# Mutational analysis of a nanobody designed against a bacterial plasmid stabilization protein

The binder covers a surface of a bacterial plasmid stabilization protein made up of a β-strand near the N terminus and the helices beside it. The strand offers backbone hydrogen bonds, while the helices present both nonpolar and polar side chains.

Target sequence: MPDTYKLLILSTAAKELQSLREPNYSRIKQRILLLASNPHPRGSSKLTGREGWRIRAGDYRIIYEISDEDKSVTNLHIGHRRNVYKNL

Starting nanobody (VHH): QVQLVETGGGLVQPGGSLRLSCTASGFTFSRYAMNWVRQAPGKGLEWLSGINHNGAILYYADSVKGRFTISRDNAKNTLYLQMNSLQPDDTAVYFCAKAAEEDTNDLYTNPALDYWGQGTQVTVSS

Co-folded model of the target and the binder:
Amino acid sequence: MPDTYKLLILSTAAKELQSLREPNYSRIKQRILLLASNPHPRGSSKLTGREGWRIRAGDYRIIYEISDEDKSVTNLHIGHRRNVYKNL
Amino acid sequence: QVQLVETGGGLVQPGGSLRLSCTASGFTFSRYAMNWVRQAPGKGLEWLSGINHNGAILYYADSVKGRFTISRDNAKNTLYLQMNSLQPDDTAVYFCAKAAEEDTNDLYTNPALDYWGQGTQVTVSS
Repeated sequence: MPDTYKLLILSTAAKELQSLREPNYSRIKQRILLLASNPHPRGSSKLTGREGWRIRAGDYRIIYEISDEDKSVTNLHIGHRRNVYKNL
Repeated sequence: QVQLVETGGGLVQPGGSLRLSCTASGFTFSRYAMNWVRQAPGKGLEWLSGINHNGAILYYADSVKGRFTISRDNAKNTLYLQMNSLQPDDTAVYFCAKAAEEDTNDLYTNPALDYWGQGTQVTVSS
């Protein structure tokens, strides 16, 4: 299937995922895995004033970039909605 | 016997490129995630990058994202690291390392590495 993107995970994002407790850990992990087959899931939106995208998972946000040229999606950050944008 | 043999190291000028290879034997390569780790002189081990069993999920330390590219060829039992824009602080011995357990399509969160090779020296100097 030519529609599947490679999924790139930065070490910062992997550490942020590992810091989550259930049920948020499993819920957010699943949302990230699905980006490979659909980089524009329902509820995704472009970040204002910079490159990249976000999706919402409860109080958490998943920050990622899409490269159609490289056929890849890169997970950059995961964080609580109150502070995730401060680390961008 | 599990064996990992790294090649492709050498001396390169700042801004240069190298491609490292790691040839694997003694296990079913296509069932395991693989990793690159380096050790600079006088420093501890630094994990750089990982790749899941089929290459669909790639992991990078923030410090090498955009400069290093991990890949694998399961038909040749070979892991690769393409390194571009090399700088003096990339000078290190680079090791290929095998994940201890068989991989899944799940996210990489806690890599136990059970085997690695003898390493290949990369020196970046003007």

All structures and binding effects described here are predicted by computation, and none has been measured. Residues are numbered sequentially along each chain, not by an antibody scheme.

In the starting design, binder A56, L58 and Y60, running from CDR2 into the framework, pair their backbone with target L7, I9 and S11. Binder D62 hydrogen-bonds to target S11 and T12, and binder K65 lies against target L10 and T74 while forming a salt bridge with target E65. CDR3 meets the helices through D106 and L107. Each candidate is made from the best design so far and compared with it.

## 1. Y to R at position 59

Binder Y59, in CDR2, rests against target I9 and is mutated to arginine. Predicted affinity falls sharply, and the complex can no longer be modelled with confidence. A flexible, charged side chain is probably a poor substitute for an aromatic ring beside this nonpolar residue.

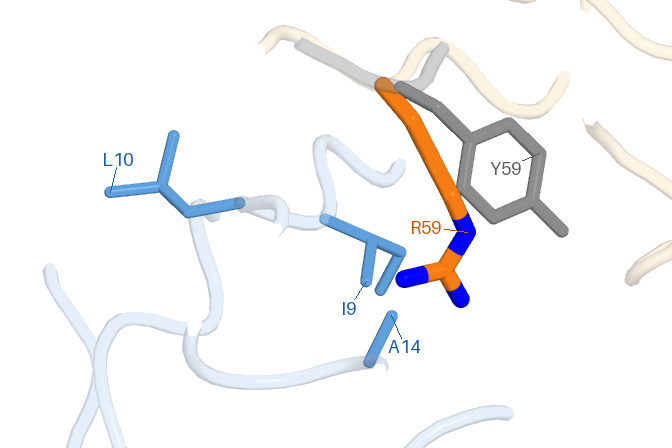
Y (gray) to R (orange) at position 59, overlaid on the earlier pose, with target I9, L10 and A14 in blue. These views use one predicted model apiece and draw its polar contacts as dashes; the text goes by what most predictions agree on, which may be fewer bonds.

## 2. D to L at position 106

Leucine replaces binder D106, a CDR3 residue that forms a salt bridge with target K29. The candidate is far inferior by the score and has no reliable placement on the target. Leucine is similar in size to aspartate but uncharged, so the loss of charge pairing is a likely contributor.

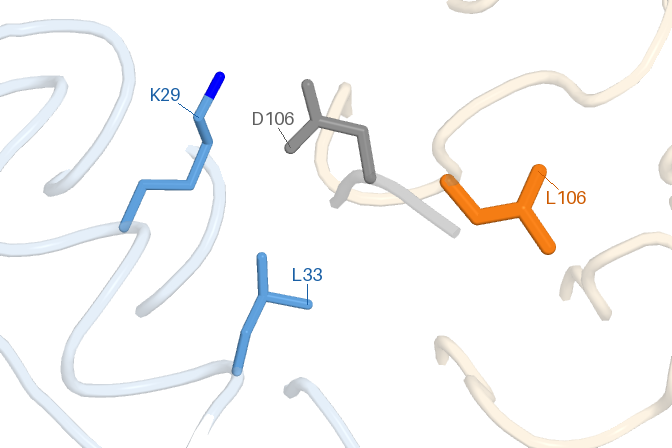
D to L at position 106, overlaid on the earlier pose, with target K29 and L33.

## 3. I to W at position 57

Binder I57, in CDR2, only grazes target L7, I9 and L33. With tryptophan in its place, the candidate comes out far behind in the prediction, and its binding mode is uncertain. Light contact need not mean spare room, and the indole may be too large for this space.

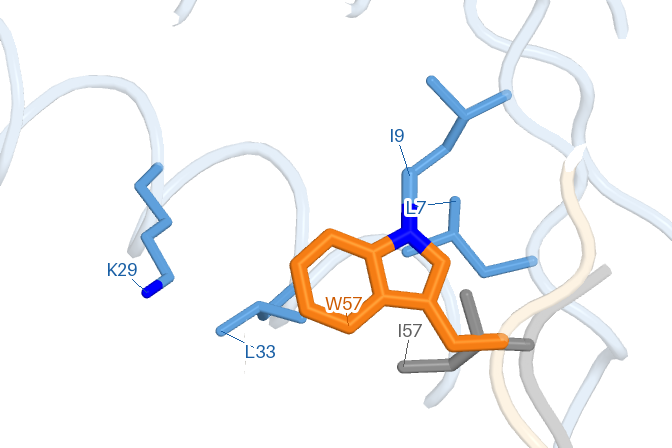
I to W at position 57, with target L7, I9, K29 and L33.

## 4. G to R at position 55 and L to F at position 107

Arginine replaces binder G55, whose backbone hydrogen-bonds to target K6, and phenylalanine replaces binder L107, which nestles among target I9, L17, K29, I32 and L33. The pair is predicted to destabilize the complex severely, and no dependable structure emerges. Arginine might repel the target's K6, or phenylalanine might crowd the pocket, but the two effects cannot be separated.

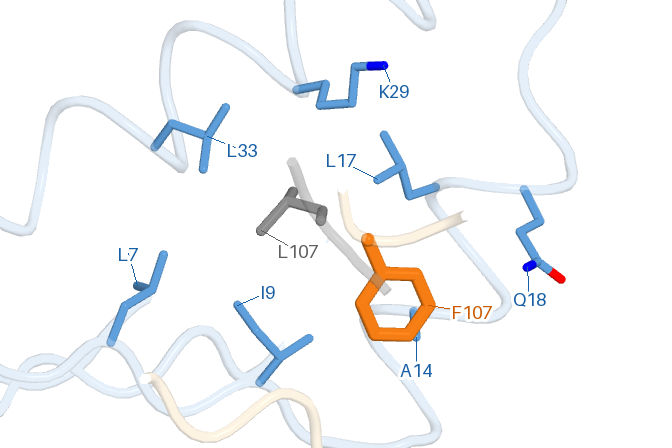
L to F at position 107, overlaid on the earlier pose, with target residues including I9, L17, K29 and L33.

## 5. A to W at position 56

Binder A56, in CDR2, pairs its backbone with that of target L7 and is mutated to tryptophan. Predicted affinity rises, and the mutation is carried forward. W56 keeps the backbone bond and also lies against target A36. The broad ring probably covers nonpolar helix surface that a methyl group cannot reach.

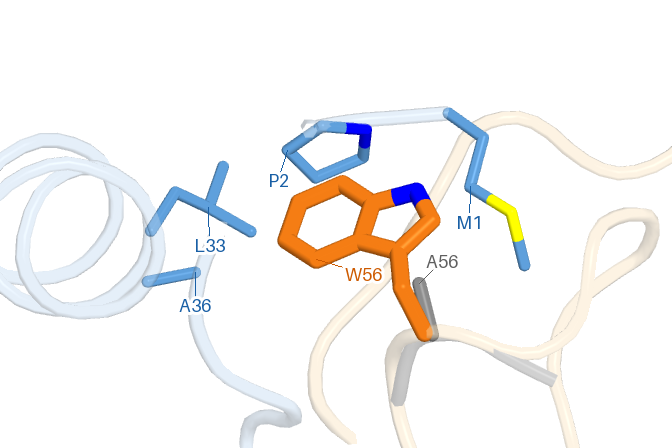
A to W at position 56, with target M1, P2, L33 and A36.

## 6. D to Y at position 106

Binder D106, the charge partner of target K29, now becomes tyrosine. This candidate comes out far behind in the prediction. Y106 finds no lasting contact, and neighbouring binder L107 loses touch with target I32. Besides removing the salt bridge, the ring may disturb how CDR3 sits on the helices.

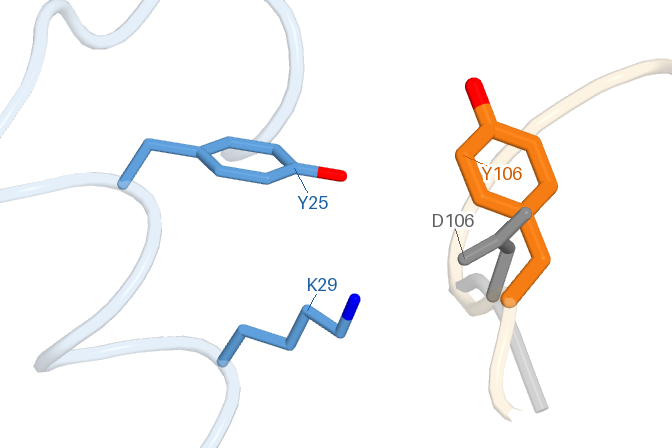
D to Y at position 106, with target Y25 and K29.

## 7. G to Y at position 55

Tyrosine replaces binder G55, the CDR2 residue whose backbone bonds to target K6. Predicted affinity falls steeply, leaving the binder's position unresolved. Glycine may permit a tight turn or close approach that large side chains prevent, which would also fit the arginine in candidate 4.

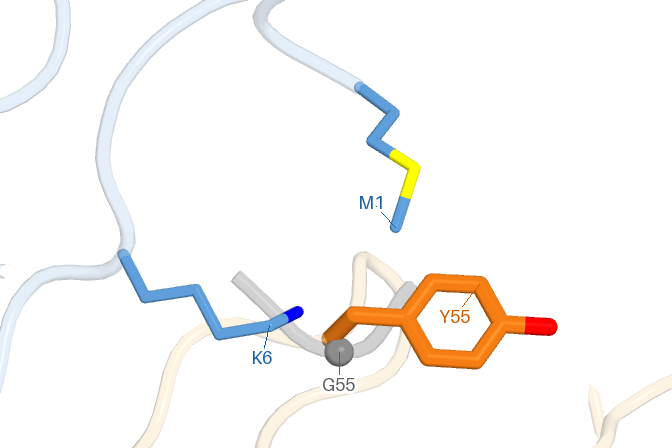
G to Y at position 55, overlaid on the earlier pose, with target M1 and K6.

## 8. W to S at position 56

Binder W56, which bonds to the backbone of target L7 and covers target A36, is mutated to serine. The result is inferior by the score. S56 retains the hydrogen bond but not the contact with A36, supporting the inference that tryptophan contributes through side-chain packing.

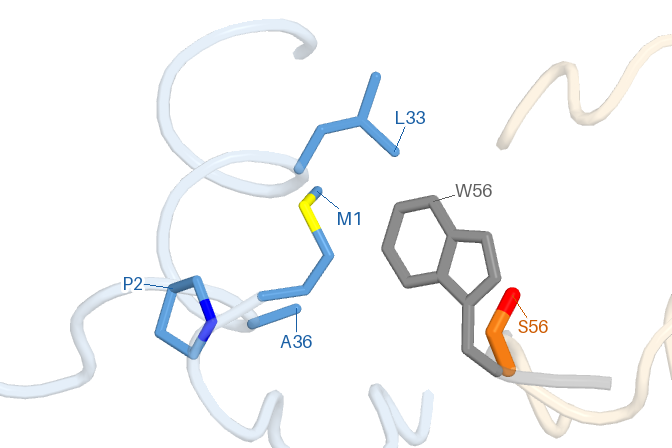
W to S at position 56, with target M1, P2, L33 and A36.

## 9. D to S at position 106

Serine takes the place of binder D106, opposite its salt-bridge partner, target K29. The mutation is predicted to destabilize the complex, and S106 makes no persistent target contact. All three uncharged replacements lose ground, suggesting that the charge matters. The milder penalty here may reflect serine's small size and polarity.

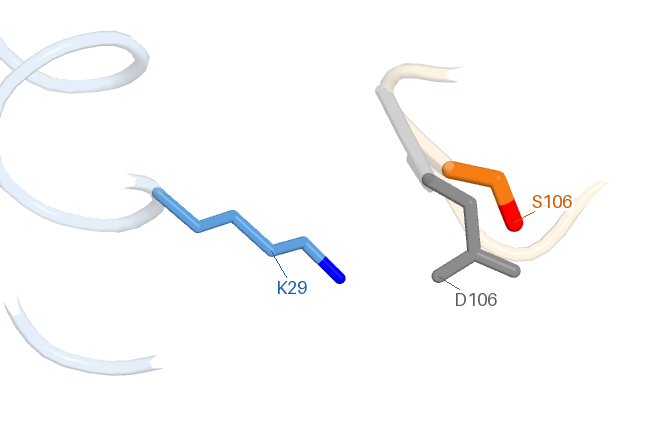
D to S at position 106, with target K29.

## 10. Y to D at position 59

Binder Y59, which contacts target I9, is mutated to aspartate. By the score, the candidate is far inferior, and it yields no trustworthy arrangement of the two chains. Since both charges fare poorly here, loss of the large ring is a likelier explanation than the sign of the charge.

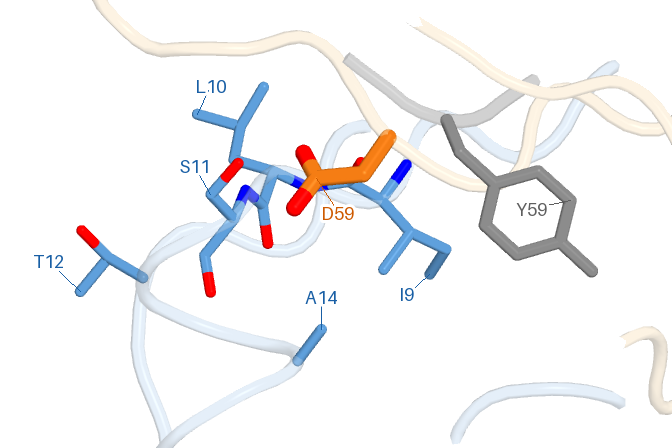
Y to D at position 59, overlaid on the earlier pose, with target I9, L10, S11, T12 and A14.

## 11. Y to H at position 59

Histidine puts a different aromatic ring where binder Y59 meets target I9. Predicted affinity falls by a wide margin, and the new contacts cannot be assigned reliably. Aromaticity alone seems insufficient, perhaps because histidine, like arginine and aspartate, lacks tyrosine's broad nonpolar face.

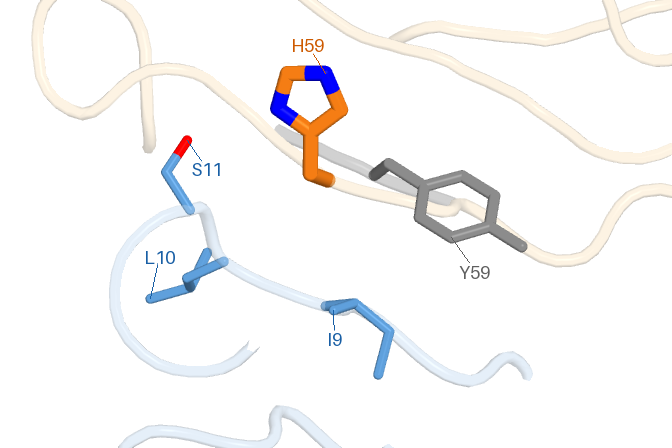
Y to H at position 59, overlaid on the earlier pose, with target I9, L10 and S11.

## 12. W to I at position 56

Isoleucine replaces binder W56, which pairs with target L7 and leans on target A36. The candidate comes out far behind in the prediction, without a well-defined complex. Hydrophobicity alone does not appear to suffice. Branching close to the backbone may disturb the CDR2 turn, whereas alanine, serine and tryptophan all preserve the pairing.

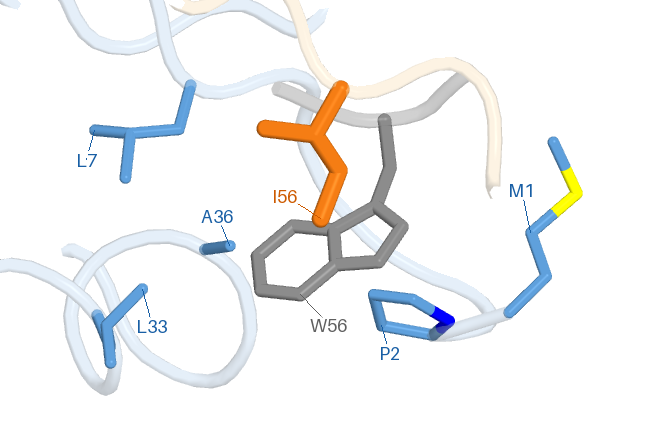
W to I at position 56, overlaid on the earlier pose, with target M1, P2, L7, L33 and A36.

## 13. W to S at position 56 and Y to G at position 108

Binder W56, in contact with target L7 and A36, becomes serine, while binder Y108, a CDR3 residue lying against target Q18, becomes glycine. Together they are predicted to destabilize the complex greatly. S56 keeps only the backbone bond, and G108 scarcely reaches Q18. Serine alone costs less in candidate 8, so glycine probably adds to the penalty, perhaps by loosening CDR3.

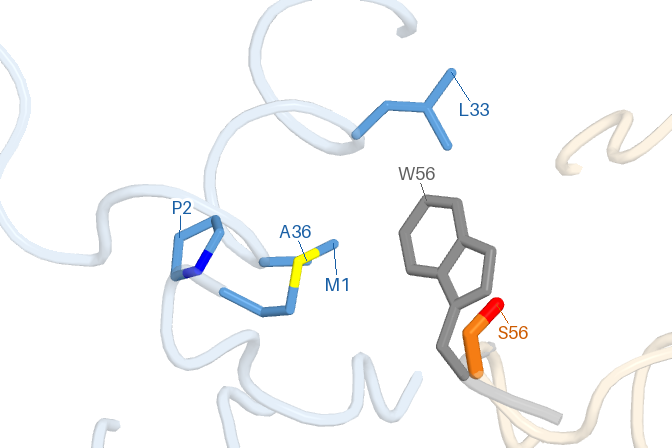
W to S at position 56, with target M1, P2, L33 and A36.

## 14. Y to N at position 108

Binder Y108, resting on target Q18, is mutated to asparagine. The candidate is superior by the score and becomes the best design so far. N108 only brushes Q18, much as glycine does, so the contacts do not explain the gain. A compact polar residue may suit the loop without making it as flexible as glycine would.

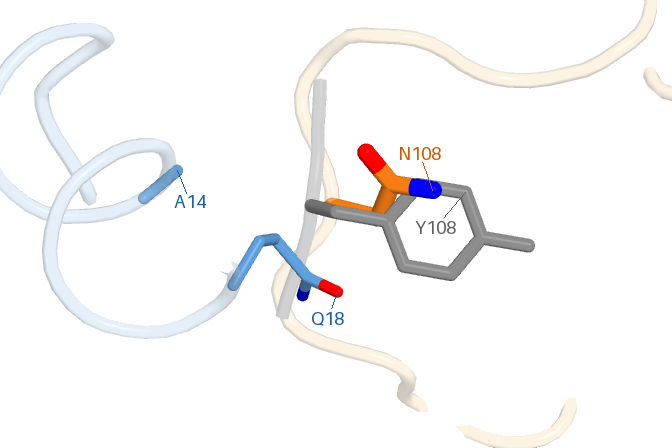
Y to N at position 108, with target A14 and Q18.

## 15. M to I at position 34 and N to R at position 110

Binder M34 in CDR1 becomes isoleucine, and binder N110 in CDR3 becomes arginine. Neither original residue touches the target consistently. The candidate comes out ahead in the prediction, and both mutations are kept.

The new residues also lack steady contacts, but binder W56 now reaches target L33, and binder D106 gains a backbone hydrogen bond to target Q18. An indirect adjustment of the loops is plausible, although neither mutation can be credited alone.

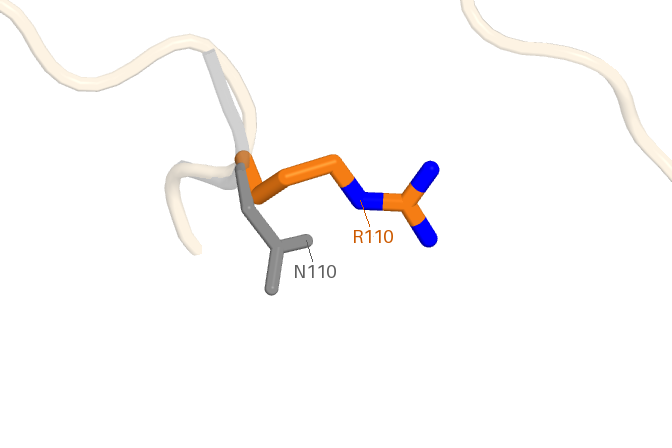
N to R at position 110, with no target residue near enough to be drawn.

## 16. L to I at position 107

Binder L107, seated among target I9, L17, K29, I32 and L33, is exchanged for its isomer isoleucine. Predicted affinity is essentially unchanged, and leucine is retained. I107 touches the same residues, although binder D106 loses its backbone bond to target Q18. The pocket appears to accept either aliphatic shape at this size.

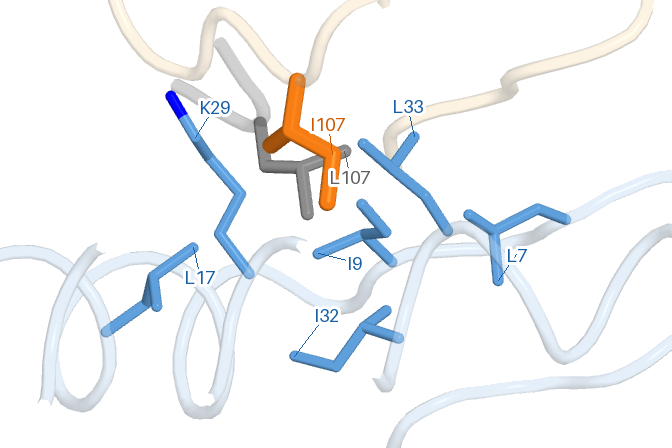
L to I at position 107, with target L7, I9, L17, K29, I32 and L33.

## 17. G to Y at position 55 and W to M at position 56

Tyrosine replaces binder G55, which bonds to target K6, and methionine replaces binder W56, which by now contacts target M1, P2, L7, L33 and A36. The candidate is far inferior by the score and cannot be placed with confidence. The same tyrosine causes a large loss alone in candidate 7, so methionine's own effect remains unknown.

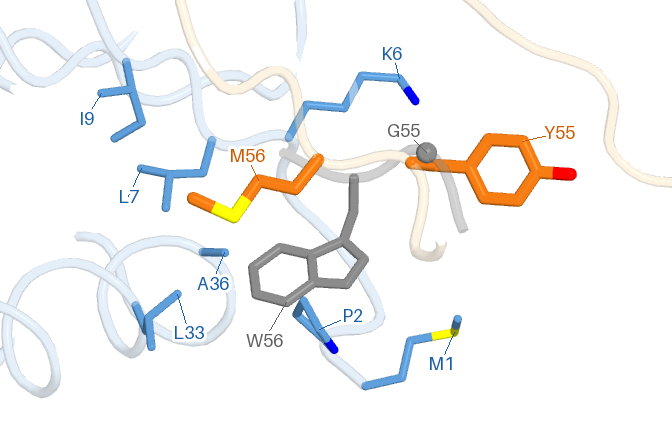
G to Y at position 55 and W to M at position 56, overlaid on the earlier pose, with target residues including M1, K6, L7, L33 and A36.

## The final design and the preferences of the target

Candidate 15 is the best overall and comes out far ahead of the starting design in the prediction. It carries M to I at position 34, A to W at position 56, Y to N at position 108 and N to R at position 110.

Final sequence: QVQLVETGGGLVQPGGSLRLSCTASGFTFSRYAINWVRQAPGKGLEWLSGINHNGWILYYADSVKGRFTISRDNAKNTLYLQMNSLQPDDTAVYFCAKAAEEDTNDLNTRPALDYWGQGTQVTVSS

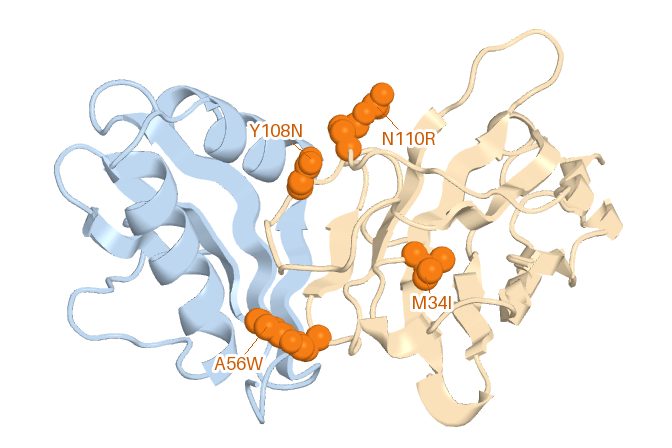
The final complex, with the target pale blue, the binder pale orange and the side chains that differ from the start as orange spheres.

The predictions favor a binder that pairs with the target strand through the backbone of positions 56, 58 and 60. Binder D62 extends the interface to target S11 and T12, and binder K65 rests on target L10, though alternatives at 58, 60, 62 and 65 are untested. Nonpolar packing comes from tryptophan at 56 over target L33 and A36, tyrosine at 59 against target I9, and leucine or isoleucine at 107 in the pocket between strand and helices.

Elsewhere in CDR3, the predictions prefer asparagine at 108 and aspartate at 106, with T109 lying against target S11 and A14. The preference for aspartate comes from designs in which it pairs with target K29, whereas its contact in the final model is a backbone bond to target Q18. Binder I34 and R110 are supported only as a pair.

The changes to avoid, according to the predictions, are a large side chain in place of G55, tryptophan at 57, serine or isoleucine at 56, charged residues or histidine at 59, uncharged and especially bulky residues at 106, and probably glycine at 108.